# Mutating a nanobody against an SbsC-domain S-layer protein

The target was an S-layer protein SbsC C-terminal domain-containing protein, possibly just one domain of it.

Target sequence: MTSLTVTSVAGSTSGSTAITVEPGLSSGNSYKYKTAANPTMPSTGQECKTGYTAWKGTDDIAATAGQKIVVAEVDANNKCVGAGMTAVTVKE

Starting nanobody, numbered sequentially along the chain: QVQLVESGGALVQPGGSLRLSCAASGFTLAGKLVRWYRQAPGKEREWVAGMYSIRGGISYEDSVKGRFTISRDDARNTVYLQMNSLKPEDTAVYYCNVVLPEQYWGQGTQVTVSS

Here is the predicted structure of the unmutated complex.
């Protein structure tokens, strides 16, 4: 499973975070994310469906101060091929 | 000092094309997340497109996908938005955005699509 470097900075509107991810998205894959106080990292090949939200990759994400975010790269069957996590910075 | 300066906004007819430019200074653009947002009168600023690098990390808002293309020229420290098949609903002030530790915004450039 690819280790994604996830970075969070304050987003463009109140209650949002801007997330960056390296390496970039592989062709045919997409991003999912979840936020929680102590989210669990997905396993390789895990289906990232329940509890995950689709993310286009460059738009801001709604989040709450004090949370962490897990970003998962998934294949066309929503199976995890990469993941990373960071503490969330939210615009007040 | 970090600056972003947009240019290329104009009045065009429906179906027309425009290319917006965003010149960056005070930092090196390569490797940074860059985005285009737009704000129509009476509406909140909305995300349009973004890209992390030349080779990957590009995404578009659904209503512009296939019509707009974000690109960058890191040697010129410049971001572009090629807008084709323009519609009246694309009328807005377009803003360039970069994510360093902080977000930085340009002043905006006006795009008007009208007969």
């Amino acid at each position: 499973m690819t280790s994604l470097t996830v970075t969070s900075v304050a987003g463009s509107t109140s209650g949002s975070t801007a997330i960056t991810v390296e390496p970039g998205l592989s062709s045919g894959n997409s991003y999912k994310y979840k936020t929680a106080a102590n989210p669990t990292m997905p396993s390789t090949g895990q289906e990232c469906k329940t509890g995950y939200t689709a993310w286009k990759g460059t738009d801001d994400i709604a989040a709450t101060a004090g949370q962490k975010i897990v970003v998962a790269e998934v294949d066309a069957n929503n199976k995890c091929v990469g993941a990373g996590m960071t503490a969330v910075t939210v615009k007040e | 000092q970090v600056q972003l300066v947009e240019s290329g906004g104009a009045l065009v007819q429906p179906g027309g094309s425009l290319r917006l430019s965003c010149a960056a200074s005070g930092f090196t653009l390569a490797g940074k997340l860059v985005r285009w947002y737009r704000q129509a009168p009476g509406k909140e600023r909305e995300w349009v497109a973004g890209m992390y690098s030349i080779r990957g990390g590009i995404s578009y808002e659904d209503s512009v996908k296939g019509r707009f293309t974000i690109s960058r020229d890191d040697a010129r420290n410049t971001v572009y938005l090629q807008m084709n098949s323009l519609k009246p609903e694309d009328t807005a002030v377009y803003y360039c955005n970069v994510v360093l530790p902080e977000q930085y915004w340009g002043q905006g450039t006006q795009v008007t699509v009208s007969s």

All structures and binding outcomes here were predicted from modelled complexes, not measured.

## The CDR2 strand and the base of CDR3

The first step, S59H in the binder's CDR2, loosened the predicted hold on the target. The serine had rested against target K56 and made hydrogen bonds to the K56 backbone and to T58. With histidine, the complex could not be modelled reliably. A ring probably could not reproduce the short reach of a serine hydroxyl, and the starting sequence remained the working design.

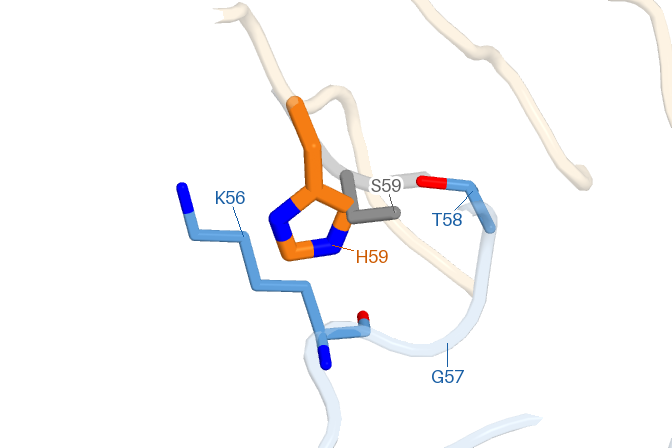
Binder S59H beside target K56, G57 and T58, with the old side chain gray, the new one orange and target residues blue. Each close-up shows one of several predicted models, with close polar atoms joined by dashes; only those that persist from model to model count as bonds in the text.

By the model's reckoning, G50L, also in CDR2, made a weaker binder than the working design. The glycine had hydrogen-bonded to target T58 through its backbone, and the leucine variant found no dependable binding position. Glycine lets a backbone come very close to its partner, so leucine may have been in the way. G50 stayed.

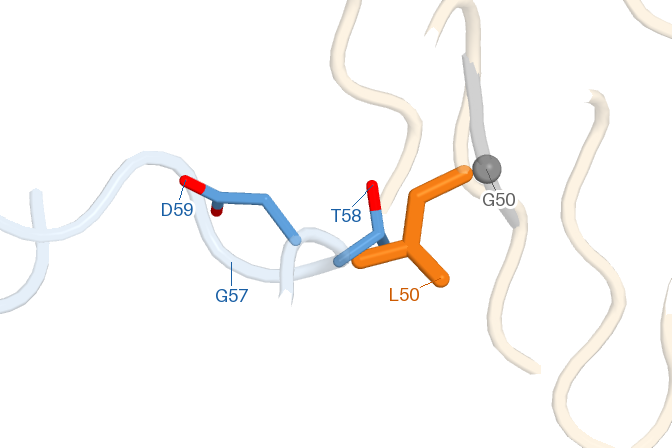
G50L, laid onto the earlier design's pose, near target G57, T58 and D59.

Introducing V99R into CDR3 severely impaired predicted binding. The valine had only grazed target V9 and A18, and the arginine variant gave no trustworthy complex. A long, charged side chain was probably a poor match for these small, nonpolar neighbours, so even a lightly engaged position can be restrictive. The valine was kept.

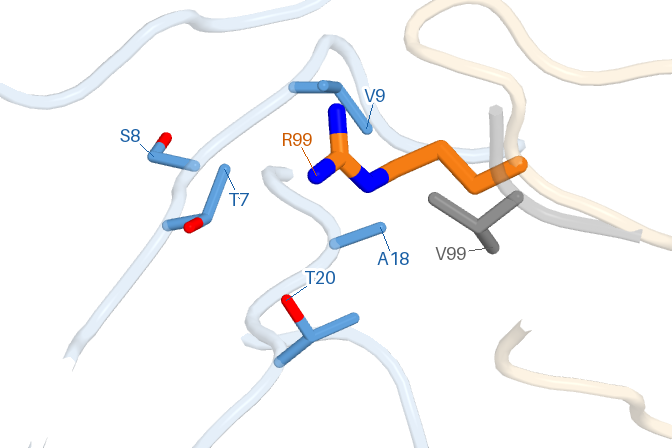
V99R, laid onto the earlier design's pose, near target V9, A18 and T20.

Back in CDR2, S59Y brought a large predicted loss in complex formation and was dropped. No reliable arrangement replaced the serine's bonds to target K56 and T58. Tyrosine has a hydroxyl too, but at the far end of a bulky ring, where it presumably could not do the same job.

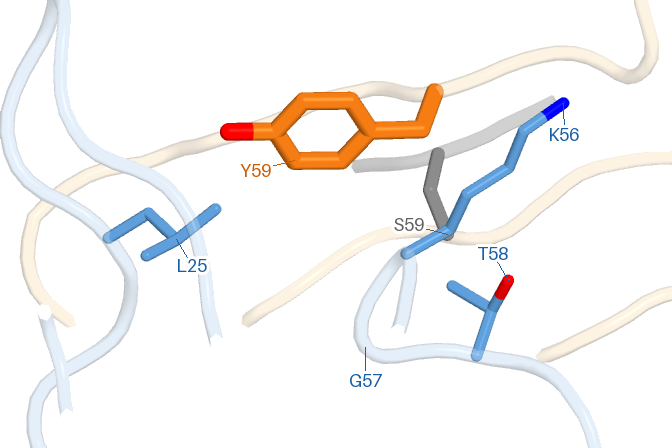
S59Y with target L25, K56, G57 and T58.

## Binder position 35 and the CDR2 loop

R35N, in CDR1, left the modelled grip much looser. The arginine had lain against target T58, hydrogen-bonded to its backbone and formed a salt bridge with target D60. Asparagine is short and neutral, so it cannot make that charge pair, and the variant had no convincing docked position. R35 stayed.

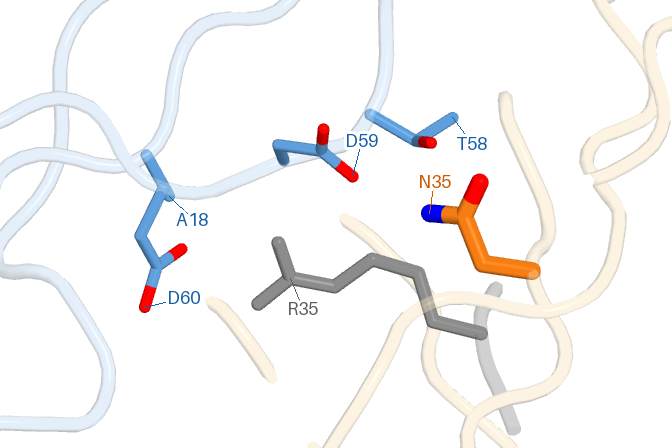
R35N with target A18, T58, D59 and D60.

The G57P variant, in the binder's CDR2, was predicted to bind about as well as the working design. The glycine had brushed target L25 and T58. Proline made a fuller nonpolar contact with L25, but the backbone hydrogen bond from binder G50 to target T58 disappeared. The two effects may have cancelled, and the mutation was not adopted.

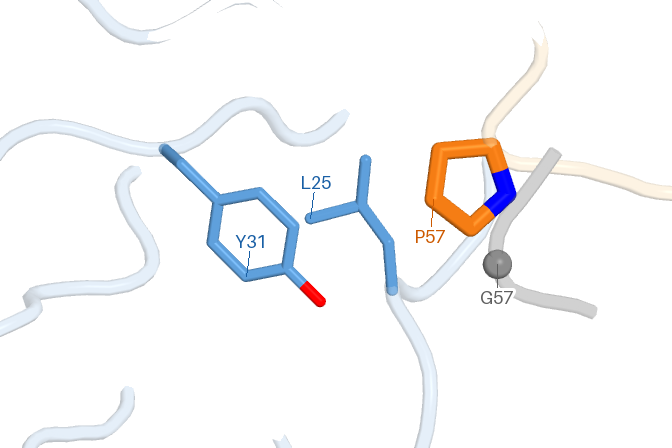
Binder G57P near target L25 and Y31.

Y52P, in the same loop, had little effect on computed binding. The tyrosine had covered target T20 and T58 and hydrogen-bonded to the backbone of target I19 and G57, whereas proline only skimmed T58. However, binder S53 gained a hydrogen bond to target E22, and binder I54 settled against target G24. Those new contacts plausibly made up the difference. The working design kept Y52.

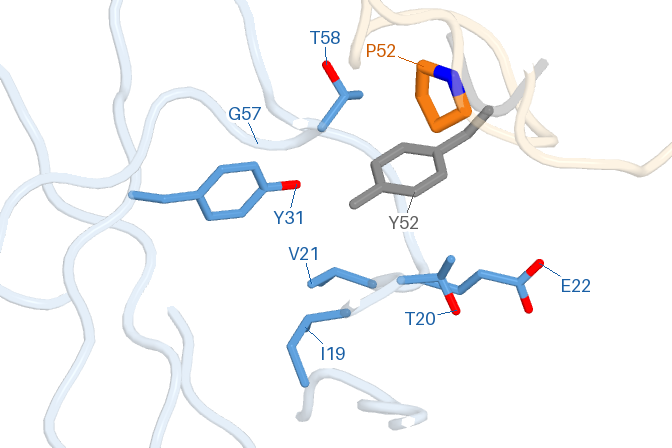
Y52P with target I19, T20, V21, E22, G57 and T58.

For R35Q, the predicted consequence was a large loss, and it was discarded. The arginine's links to target T58 and D60 gave way to a complex too uncertain to interpret. Glutamine reaches further than asparagine and can donate hydrogen bonds, but that apparently could not replace arginine's length and charge.

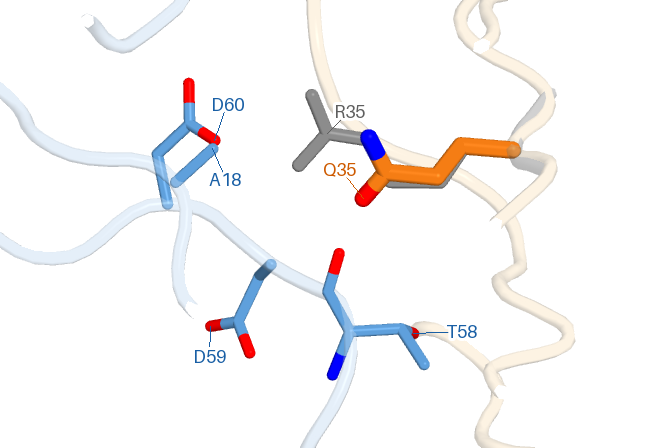
R35Q, laid onto the earlier design's pose, near target T58, D59 and D60.

I54R, in CDR2, tightened the predicted hold. The isoleucine had made no consistent contact with the target. Arginine lay along target E22 and G24 and formed a salt bridge with E22. Its long, positive side chain seems to have put an idle position within reach of an acidic partner. This variant became the working design.

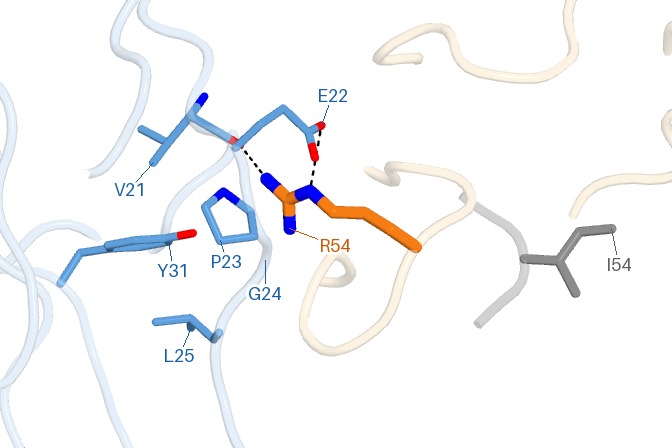
I54R, with the old binder laid onto the new pose, near target E22, P23 and G24.

The model rated R35L a far weaker binder than that design, so it was set aside. Leucine can neither hydrogen-bond to the target's T58 backbone through its side chain nor pair with D60, and no credible complex emerged. Polar and nonpolar replacements had now fared alike, suggesting that this position needed a long, positively charged residue.

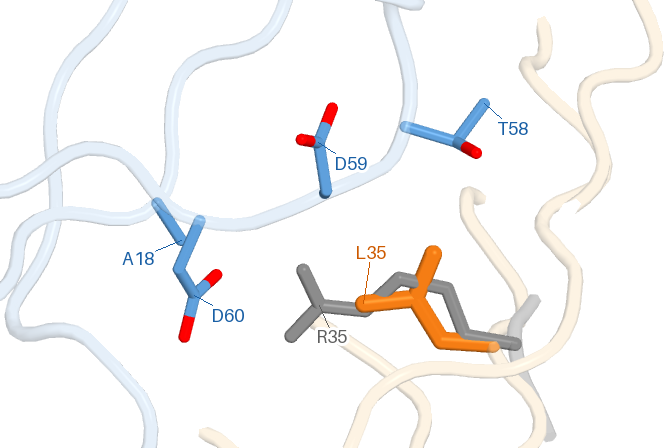
R35L, laid onto the earlier design's pose, near target T58, D59 and D60.

## CDR3 and the contacts around target T20

Introducing Q103I into CDR3 greatly improved predicted binding. The glutamine had hydrogen-bonded to the backbone of target A10 and touched G11 and S12. Isoleucine gave up that bond and sat against G11. Elsewhere, binder R35 gained a hydrogen bond to target S12, and binder V99 came to rest on target T20. A compact nonpolar side chain may have let the whole face seat better, outweighing the lost bond. Q103I joined I54R in the working design.

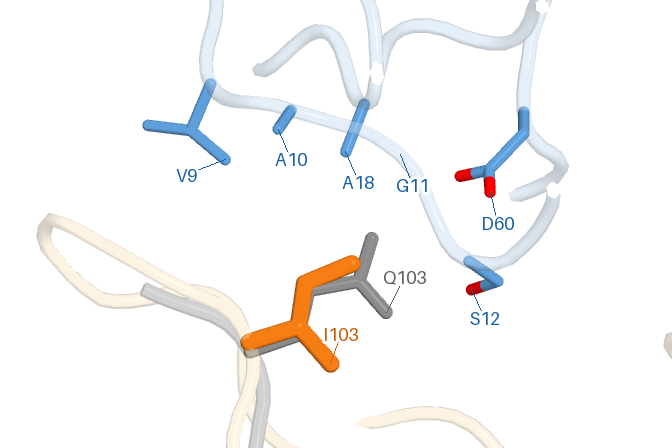
Q103I with target A10, G11, S12 and A18.

Y52F, in CDR2, registered as a predicted loss and was not kept. In this background the tyrosine leaned on target T20, and phenylalanine touched both T20 and E22. Binder N97 gained a hydrogen bond to target S12, while binder V99 lost its contact with T20. These mixed changes did not clearly explain the result.

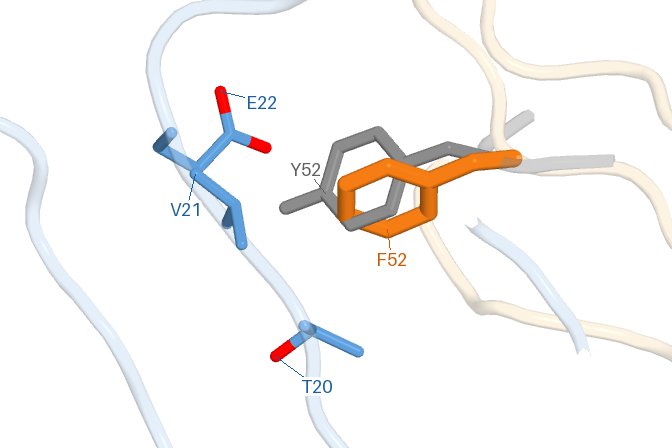
Y52F with target T20, V21 and E22.

P101D, in CDR3, made the computed hold tighter and was carried forward. Proline and aspartate both only grazed target V9, so direct contact did not account for the gain. The new interaction was elsewhere, a hydrogen bond from binder framework residue Y37 to target D60. Replacing a rigid proline may have let the loop, and the binder with it, settle differently.

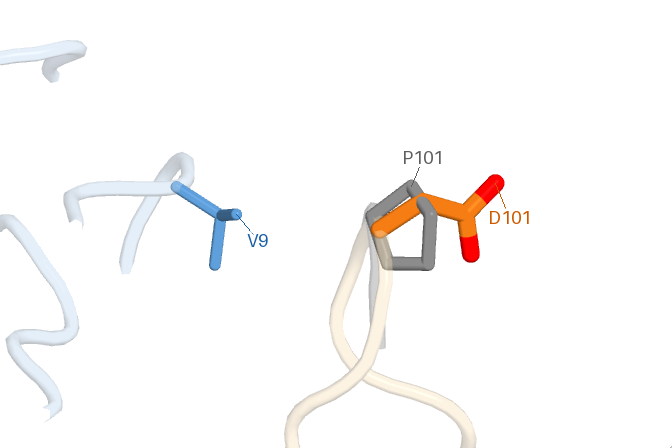
P101D near target V9.

## The CDR2 face, from target V21 to T58

With D101 in place, Y52F was tried again and was predicted to bind more weakly than the working design. The tyrosine now lay on target T20 and T58 and hydrogen-bonded to the V21 backbone. Phenylalanine made only glancing contact with target V21 and G57, and binder R54 lost both its own bond to the V21 backbone and its contact with G24.

The hydroxyl may have helped position the loop once R54 was present. Proline had been tolerated here in the starting design, so any need for tyrosine probably depended on the surrounding loop. Y52 stayed.

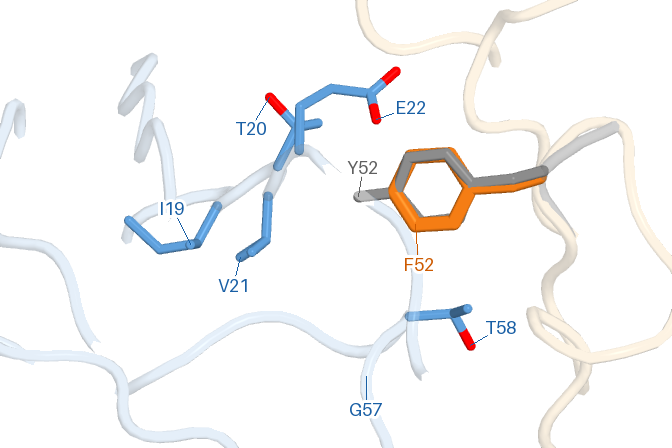
Y52F with target T20, V21, E22, G57 and T58.

S59I, in CDR2, sharply impaired modelled binding and was dropped. Isoleucine pressed against target K56, G57 and T58 but lost the serine's hydrogen bonds to K56 and T58. Binder R35 gained contact with target T58, and binder Y52 both touched and hydrogen-bonded to target G57. Meanwhile, binder R35 and Y37 let go of target S12. The added bulk seems to have shifted the binder, and all three replacements at position 59 pointed to a preference for a small hydrogen-bonding residue.

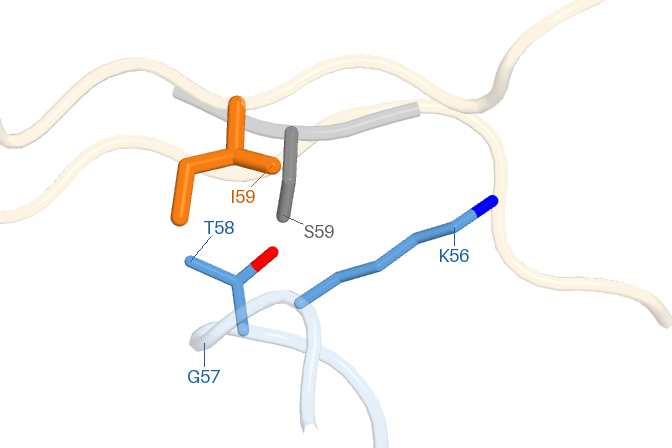
S59I with target K56, G57 and T58.

R55S, in CDR2, made no appreciable predicted difference to complex formation. The arginine had only skirted the target's G24 to S27 loop, and serine made no lasting contact. The hydrogen bond from binder R35 to target S12 also vanished, at no evident cost. Unlike R54, this arginine had no salt bridge to lose, which may explain the tolerance. The working design was left unchanged.

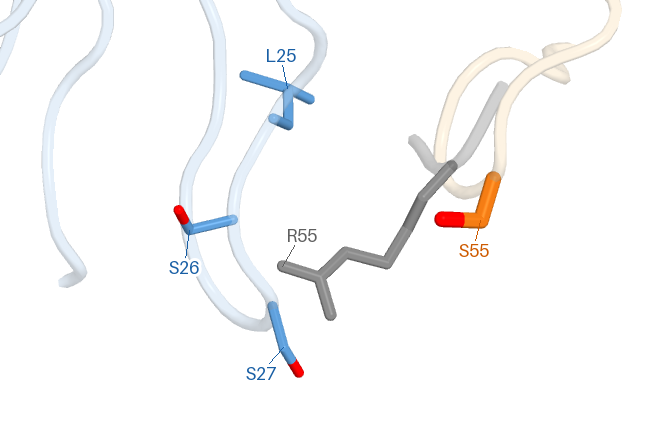
R55S near target L25, S26 and S27.

## The assembled interface

The best design carried I54R, P101D and Q103I. It was predicted to bind far better than the starting nanobody, with a confidently modelled interface.

Final sequence: QVQLVESGGALVQPGGSLRLSCAASGFTLAGKLVRWYRQAPGKEREWVAGMYSRRGGISYEDSVKGRFTISRDDARNTVYLQMNSLKPEDTAVYYCNVVLDEIYWGQGTQVTVSS

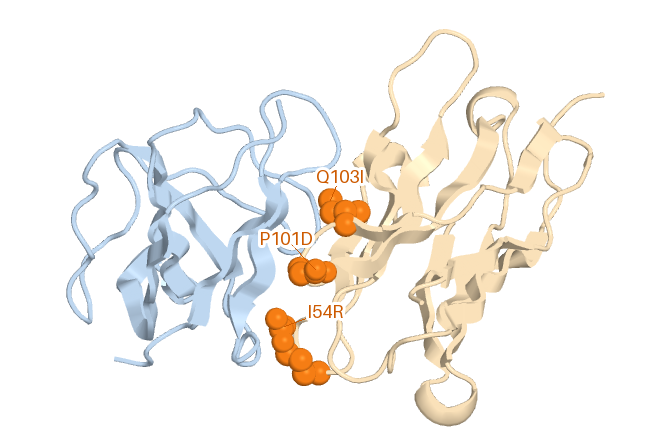
The final complex, with the target pale blue, the binder pale orange and side chains that differ from the start shown as orange spheres.

## What this target wants from a binder

The predictions favored a close, polar fit around the target's K56 to D60 loop. That meant a long, positive R35 to pair with target D60, a small hydroxyl at binder S59, and glycine at position 50 for a backbone bond to target T58. Binder L33, Y37, W47 and D62 also contacted this loop, with D62 forming a salt bridge to K56, though none was tested by mutation.

Along target T20 to G24, the models preferred arginine at binder position 54 to meet E22, with tyrosine rather than phenylalanine at 52. In CDR3 they favored a compact nonpolar I103, which ended up against target G11, S12 and A18, a small nonpolar V99 against T20, and aspartate over proline at 101, probably for indirect reasons.

The changes the predictions argued against were added bulk at binder positions 50 and 59, a neutral residue at 35, and a long, charged side chain at 99. Binder positions 55 and 57 each tolerated the one substitution tried.